# A nanobody against a putative regulator from Nitrososphaera

The target, a putative transcriptional regulator from Candidatus Nitrososphaera evergladensis, or possibly one domain of it: MSKKGFYEILKYIDSRGPLHYNDILRHAQGTKVVDSRGQVNIIVNGLTSLGLLDRAVSLDKPVRTSYSISKKGKLVLEFLMRLEKEA

The starting nanobody: QVQLQESGGGLVQAGESLRLSCAASGGTISDYNMGWFRQAPGKEREFVASINWNGVTYYAMDFVKGRFTISRDNSKNTLYLQMNSLKPEDTAVYYCAADDSGTWINIAGAYSYWGQGTQVTVSS

The site comprised the target's L53–V57 strand, strand residues T65, S66, S68 and I69, helical K71 and K74, and loop residues P18, G51, L59 and S70. The binder's CDR3 ran along the first strand, CDR2 reached from P18 to the helix, and D31 of CDR1 formed a salt bridge with target K71.

All structures and outcomes here were computed, and no affinity was measured. Numbering is sequential along each chain. Mutations are always in the binder, and each mutant was compared with the template, the best design up to that point.

## CDR2 and the CDR3 strand

Introducing W53E weakened predicted binding sharply. The CDR2 tryptophan had lain against target I69, S70, K71 and K74 and hydrogen-bonded to the I69 backbone. The mutant could not be placed reliably, suggesting that a charge complementary to the lysines was no substitute for the ring.

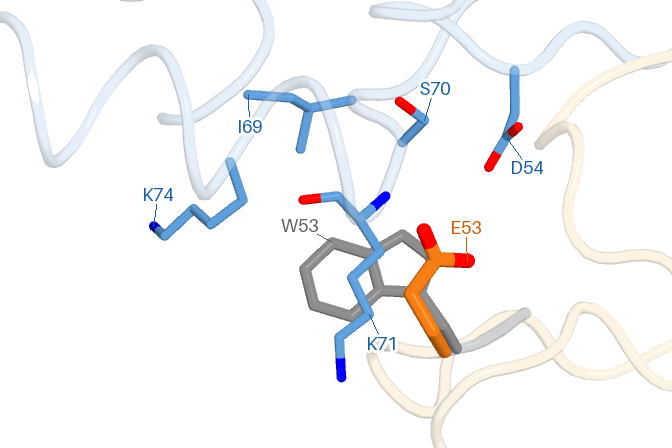
W53E, laid onto the template's pose near target I69, S70, K71 and K74, with the old side chain gray, the new one orange and the target blue. These views use one predicted model apiece and draw its polar contacts as dashes; the text counts only contacts that most of the models share.

For Y58F with I105H, the predicted result was a large loss and an uncertain pose. In CDR2, Y58 had rested on target A56; in CDR3, I105 had touched D54 and paired with the R55 backbone. Neither the missing hydroxyl nor the new imidazole could be blamed alone.

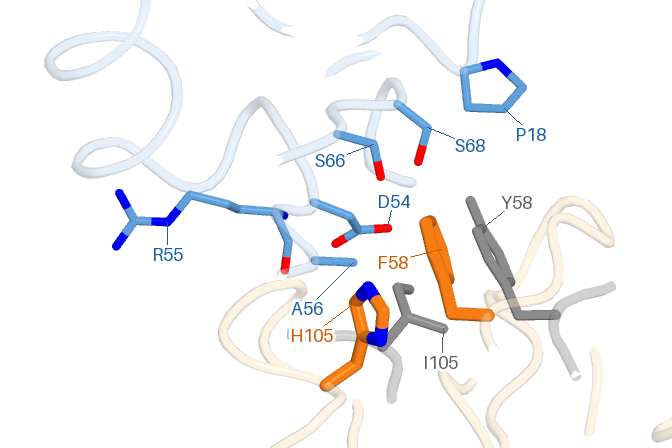
Y58F and I105H with target P18, D54, R55, A56, S66 and S68.

The S101L mutant was predicted to bind worse. This CDR3 serine had no persistent contact, and leucine only grazed target G51, apparently finding little to bury against.

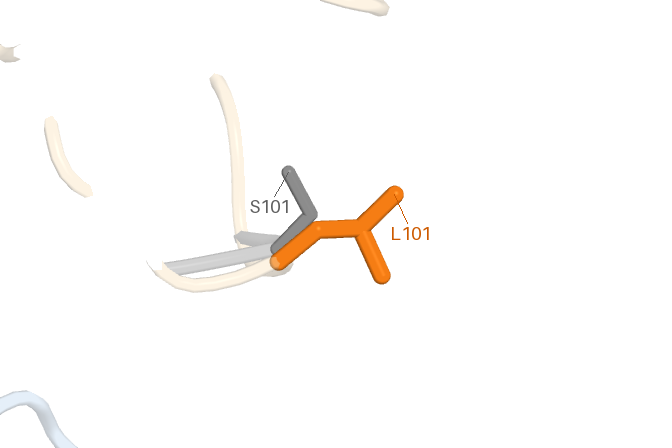
S101L, with no target residue close enough to draw.

When W104Y went into CDR3, predicted binding declined. The tryptophan had covered target R55, A56, V57 and T65. With tyrosine no dependable pose emerged, perhaps because a single ring covered too little.

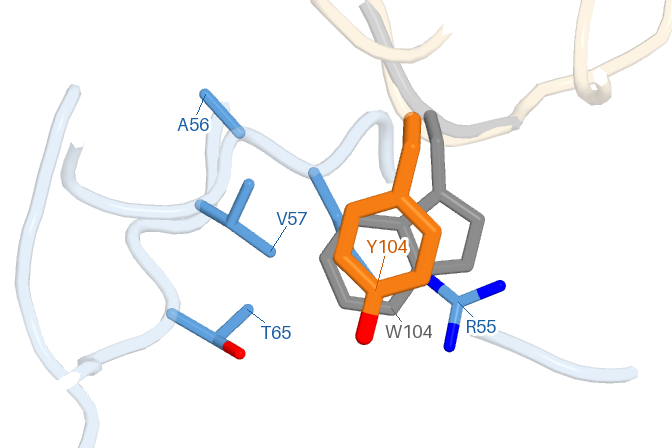
W104Y with target R55, A56, V57 and T65.

Introducing W53L and I105E together greatly weakened predicted binding, leaving the pose unresolved. Leucine could not make the indole's hydrogen bond to target I69, and glutamate put an acid where isoleucine had touched target D54. Either could have been responsible.

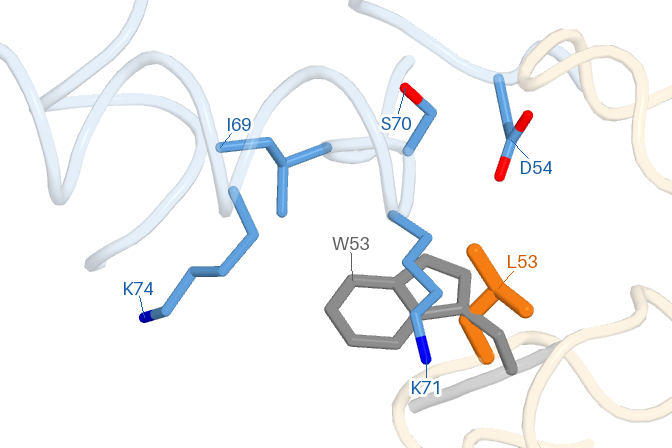
W53L, laid onto the template's pose near target I69, S70, K71 and K74.

For W104S, the prediction was a heavy loss, with no trustworthy pose. A small polar side chain presumably left bare the target surface from R55 to V57 that the indole had covered.

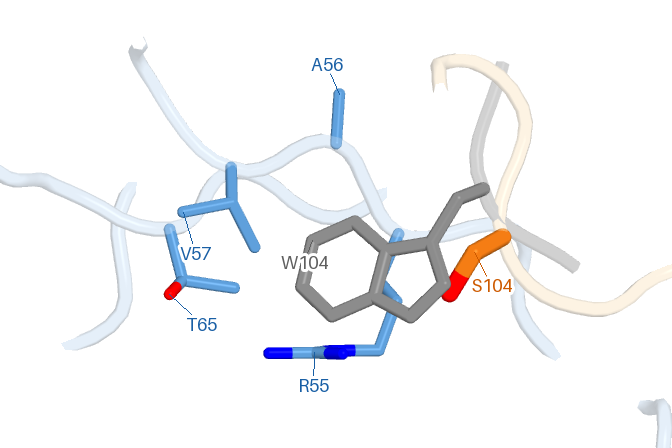
W104S with target R55, A56, V57 and T65.

The I105V mutant was predicted to bind better and became the template. Valine kept the contact with target D54 and the backbone pairing with R55, and added packing against A56. It retained the β-branching that suits a strand, and its shorter reach may have allowed a closer fit.

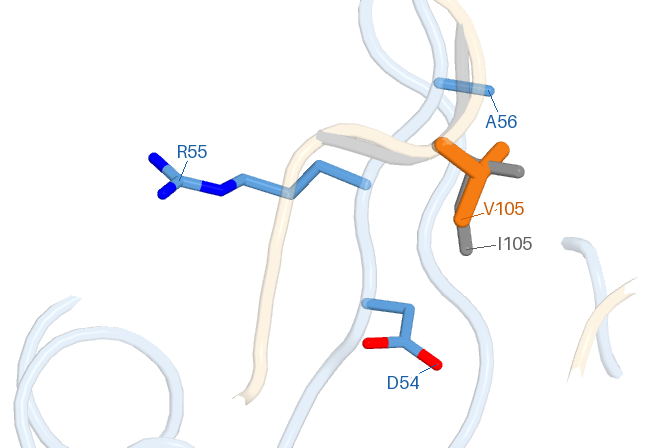
I105V with target D54, R55 and A56.

## Around the target's D54 and R55

When S101T entered this template, predicted binding fell. Serine now brushed target D54, whereas threonine brushed G51. Such faint contacts explained little.

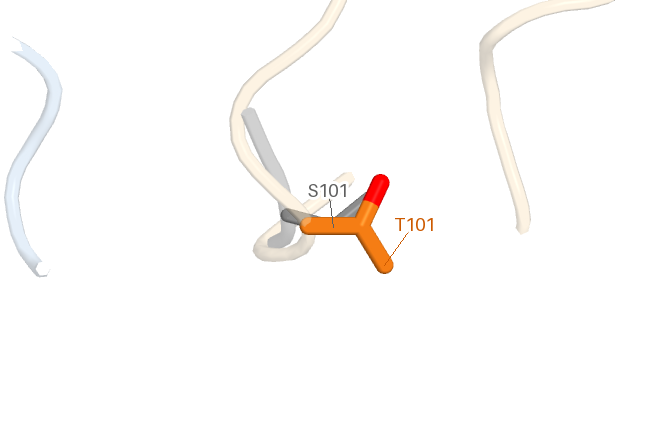
S101T, with no target residue near enough to show.

Introducing W104A weakened predicted binding severely, and the complex could not be modelled with confidence. A methyl group is nonpolar but could hardly span target R55, A56, V57 and T65, so area seemed to matter here.

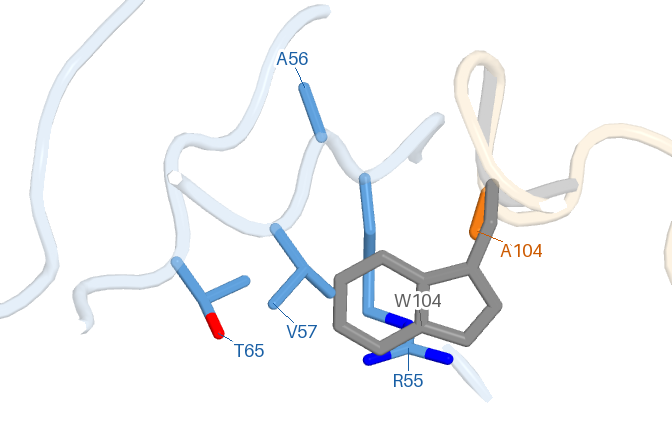
W104A beside target R55, A56, V57 and T65.

For T103Y, the computed outcome was a large loss. This CDR3 threonine had hydrogen-bonded through its backbone to target D54 and to the R55 backbone. The mutant had no reliable pose; a rigid ring may have obstructed that close approach.

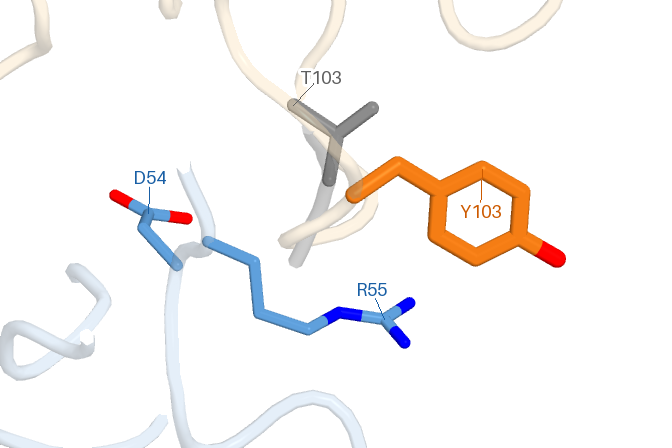
T103Y with target D54 and R55.

The N52V mutant was predicted to bind far worse, with its placement uncertain. The CDR2 asparagine had only skimmed target S68, too little to account for this. Its amide may have supported the loop or suited the nearby target D54.

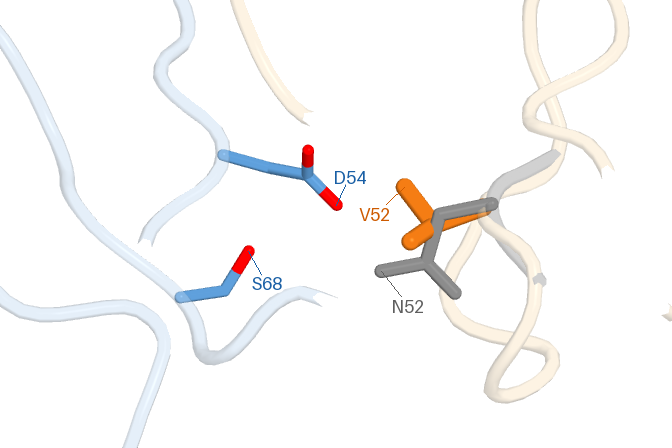
N52V, laid onto the template's pose near target D54 and S68.

When Y59R and T103I were combined, predicted binding dropped steeply and no clear pose remained. The binder's Y59, in CDR2, had scarcely reached target L59, while T103 had bonded to D54 and R55. A larger branched residue might have crowded that pairing, but the arginine's effect was not separated.

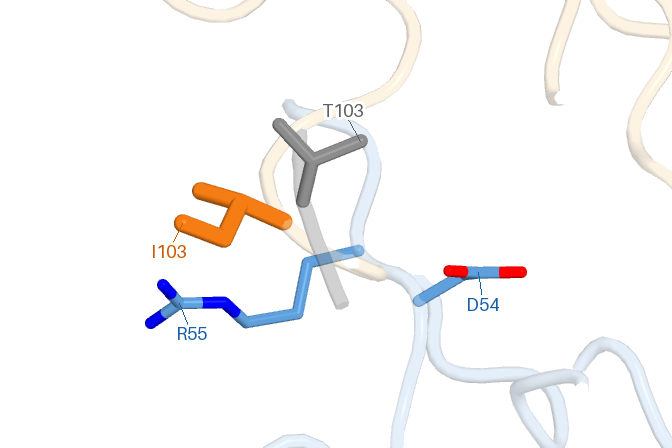
T103I with target D54 and R55.

Introducing T28S with W104Y weakened predicted binding greatly. CDR1 position 28 had no lasting contact before or after. Tyrosine still lay on target R55, A56 and V57 but missed T65, and the binder's T103 lost its backbone bond to D54. This fitted the earlier tyrosine result, though T28S may have contributed.

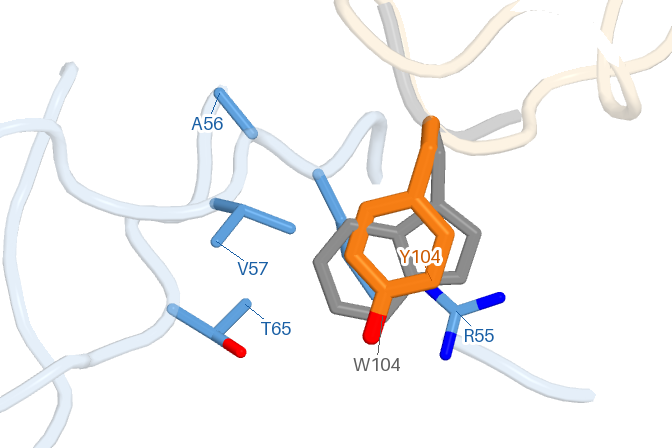
W104Y against target R55, A56, V57 and T65.

For W104H, the prediction was a large loss without a credible pose. The smaller, more polar imidazole apparently could not replace the indole over target R55, A56, V57 and T65.

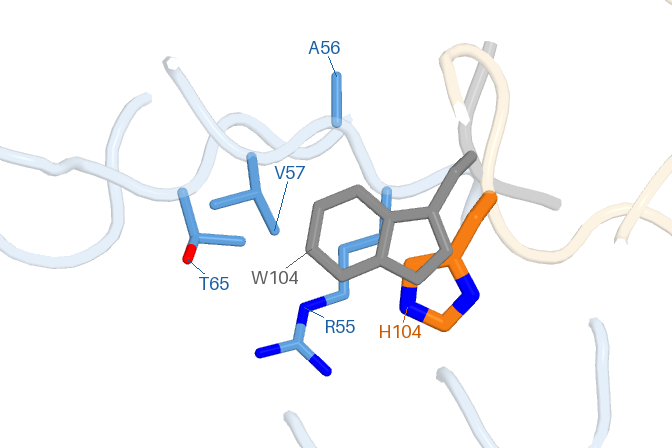
W104H with target R55, A56, V57 and T65.

The G102S mutant was predicted to bind worse. The CDR3 glycine had lightly touched target G51, L53, D54 and S70. Serine pressed against G51 and hydrogen-bonded to D54 and the L53 backbone, so the contacts alone did not explain the loss. Perhaps the loop needed glycine's conformational freedom.

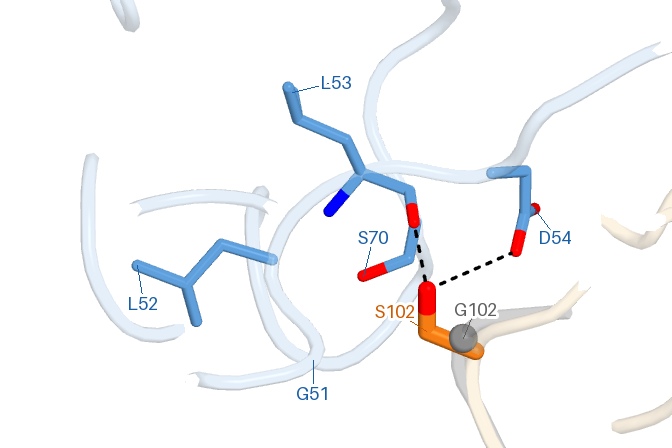
G102S with target G51, L52, L53, D54 and S70.

When S101L was tried on the valine-containing template, predicted binding declined steeply. Serine's faint contact with target D54 disappeared, and leucine made no stable one. As with threonine, a bulkier residue seemed unwelcome here.

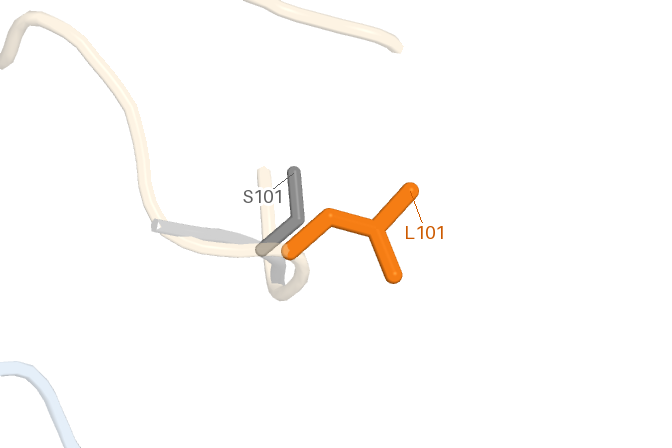
S101L, with no target residue within drawing range.

Introducing T103S improved predicted binding, and this mutant became the template. The backbone bonds to target D54 and R55 were unchanged and so did not explain the gain. Removing the branching methyl may have eased local crowding.

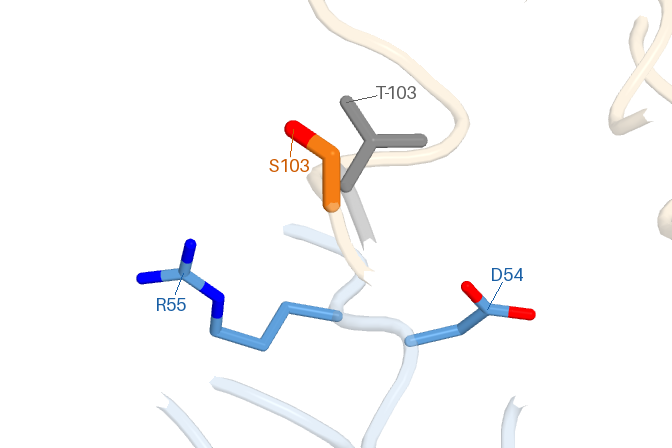
T103S with target D54 and R55.

For D99S with S103K, the predicted result was a gain, and both were carried forward. CDR3 position 99 had no regular target contact either way. Lysine kept the backbone pairing with target R55 but lost the backbone bond to D54. The higher net positive charge might have suited that aspartate, but no new salt bridge appeared, and neither mutation could be credited alone.

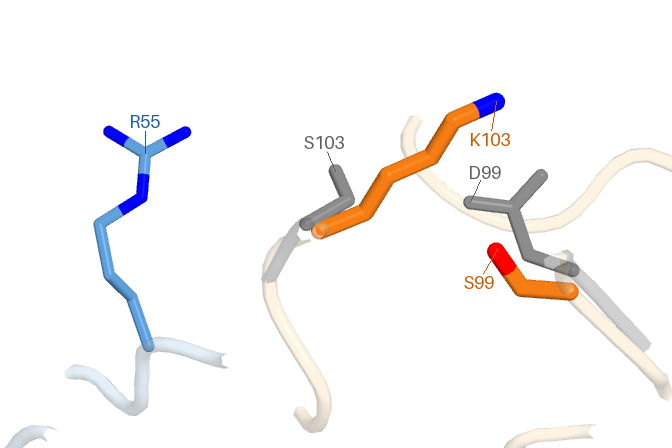
S103K and D99S with target R55.

## CDR2 at the target's A56 and S68

The Y58G mutant was predicted to bind far worse. In this template, Y58 rested on target A56 and hydrogen-bonded to S68. Glycine did neither, and the binder's S101 also lost a hydrogen bond to D54, suggesting that the tyrosine helped seat the wider interface.

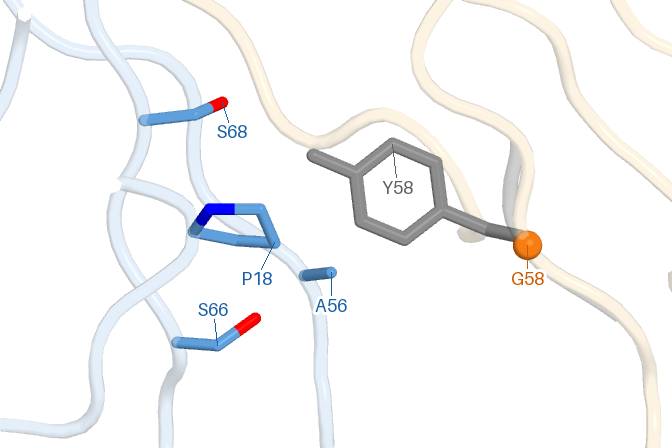
Y58G with target P18, A56, S66 and S68.

## The whole interface

The best design carried D99S, T103K and I105V. It had a confidently modelled interface and was predicted to bind far better than the start.

Its sequence: QVQLQESGGGLVQAGESLRLSCAASGGTISDYNMGWFRQAPGKEREFVASINWNGVTYYAMDFVKGRFTISRDNSKNTLYLQMNSLKPEDTAVYYCAASDSGKWVNIAGAYSYWGQGTQVTVSS

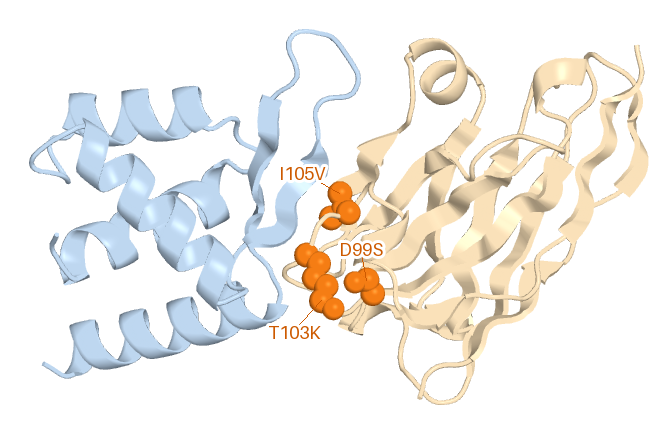
The final complex, with the target pale blue, the binder pale orange and side chains that differ from the start as orange spheres.

The predictions favored a CDR3 paired with the target's strand, through the backbones of binder residues 103 and 105 to R55, with N106 bonding to the V57 backbone. Valine suited 105 better than isoleucine. At 103, unbranched side chains did best: serine, or lysine alongside D99S. Tyrosine there fared badly, as did isoleucine alongside Y59R.

They also favored large aromatics on the binder: W104 over target R55–V57 and T65, W53 against S70, K71 and K74, and Y58 at A56 and S68. Every mutant replacing one of these lost ground.

Around target D54, the preferred binder residues were small or polar, with N33, N52, S101 and the G102 backbone all hydrogen-bonding to it in the final model. The D31 salt bridge to target K71, V56 against P18 and I107 against V57 were present at both start and finish but went untested. The changes to avoid, on these predictions, were shrinking the aromatics, putting valine at 52, and adding bulk at 101 or 102, even where it created new contacts.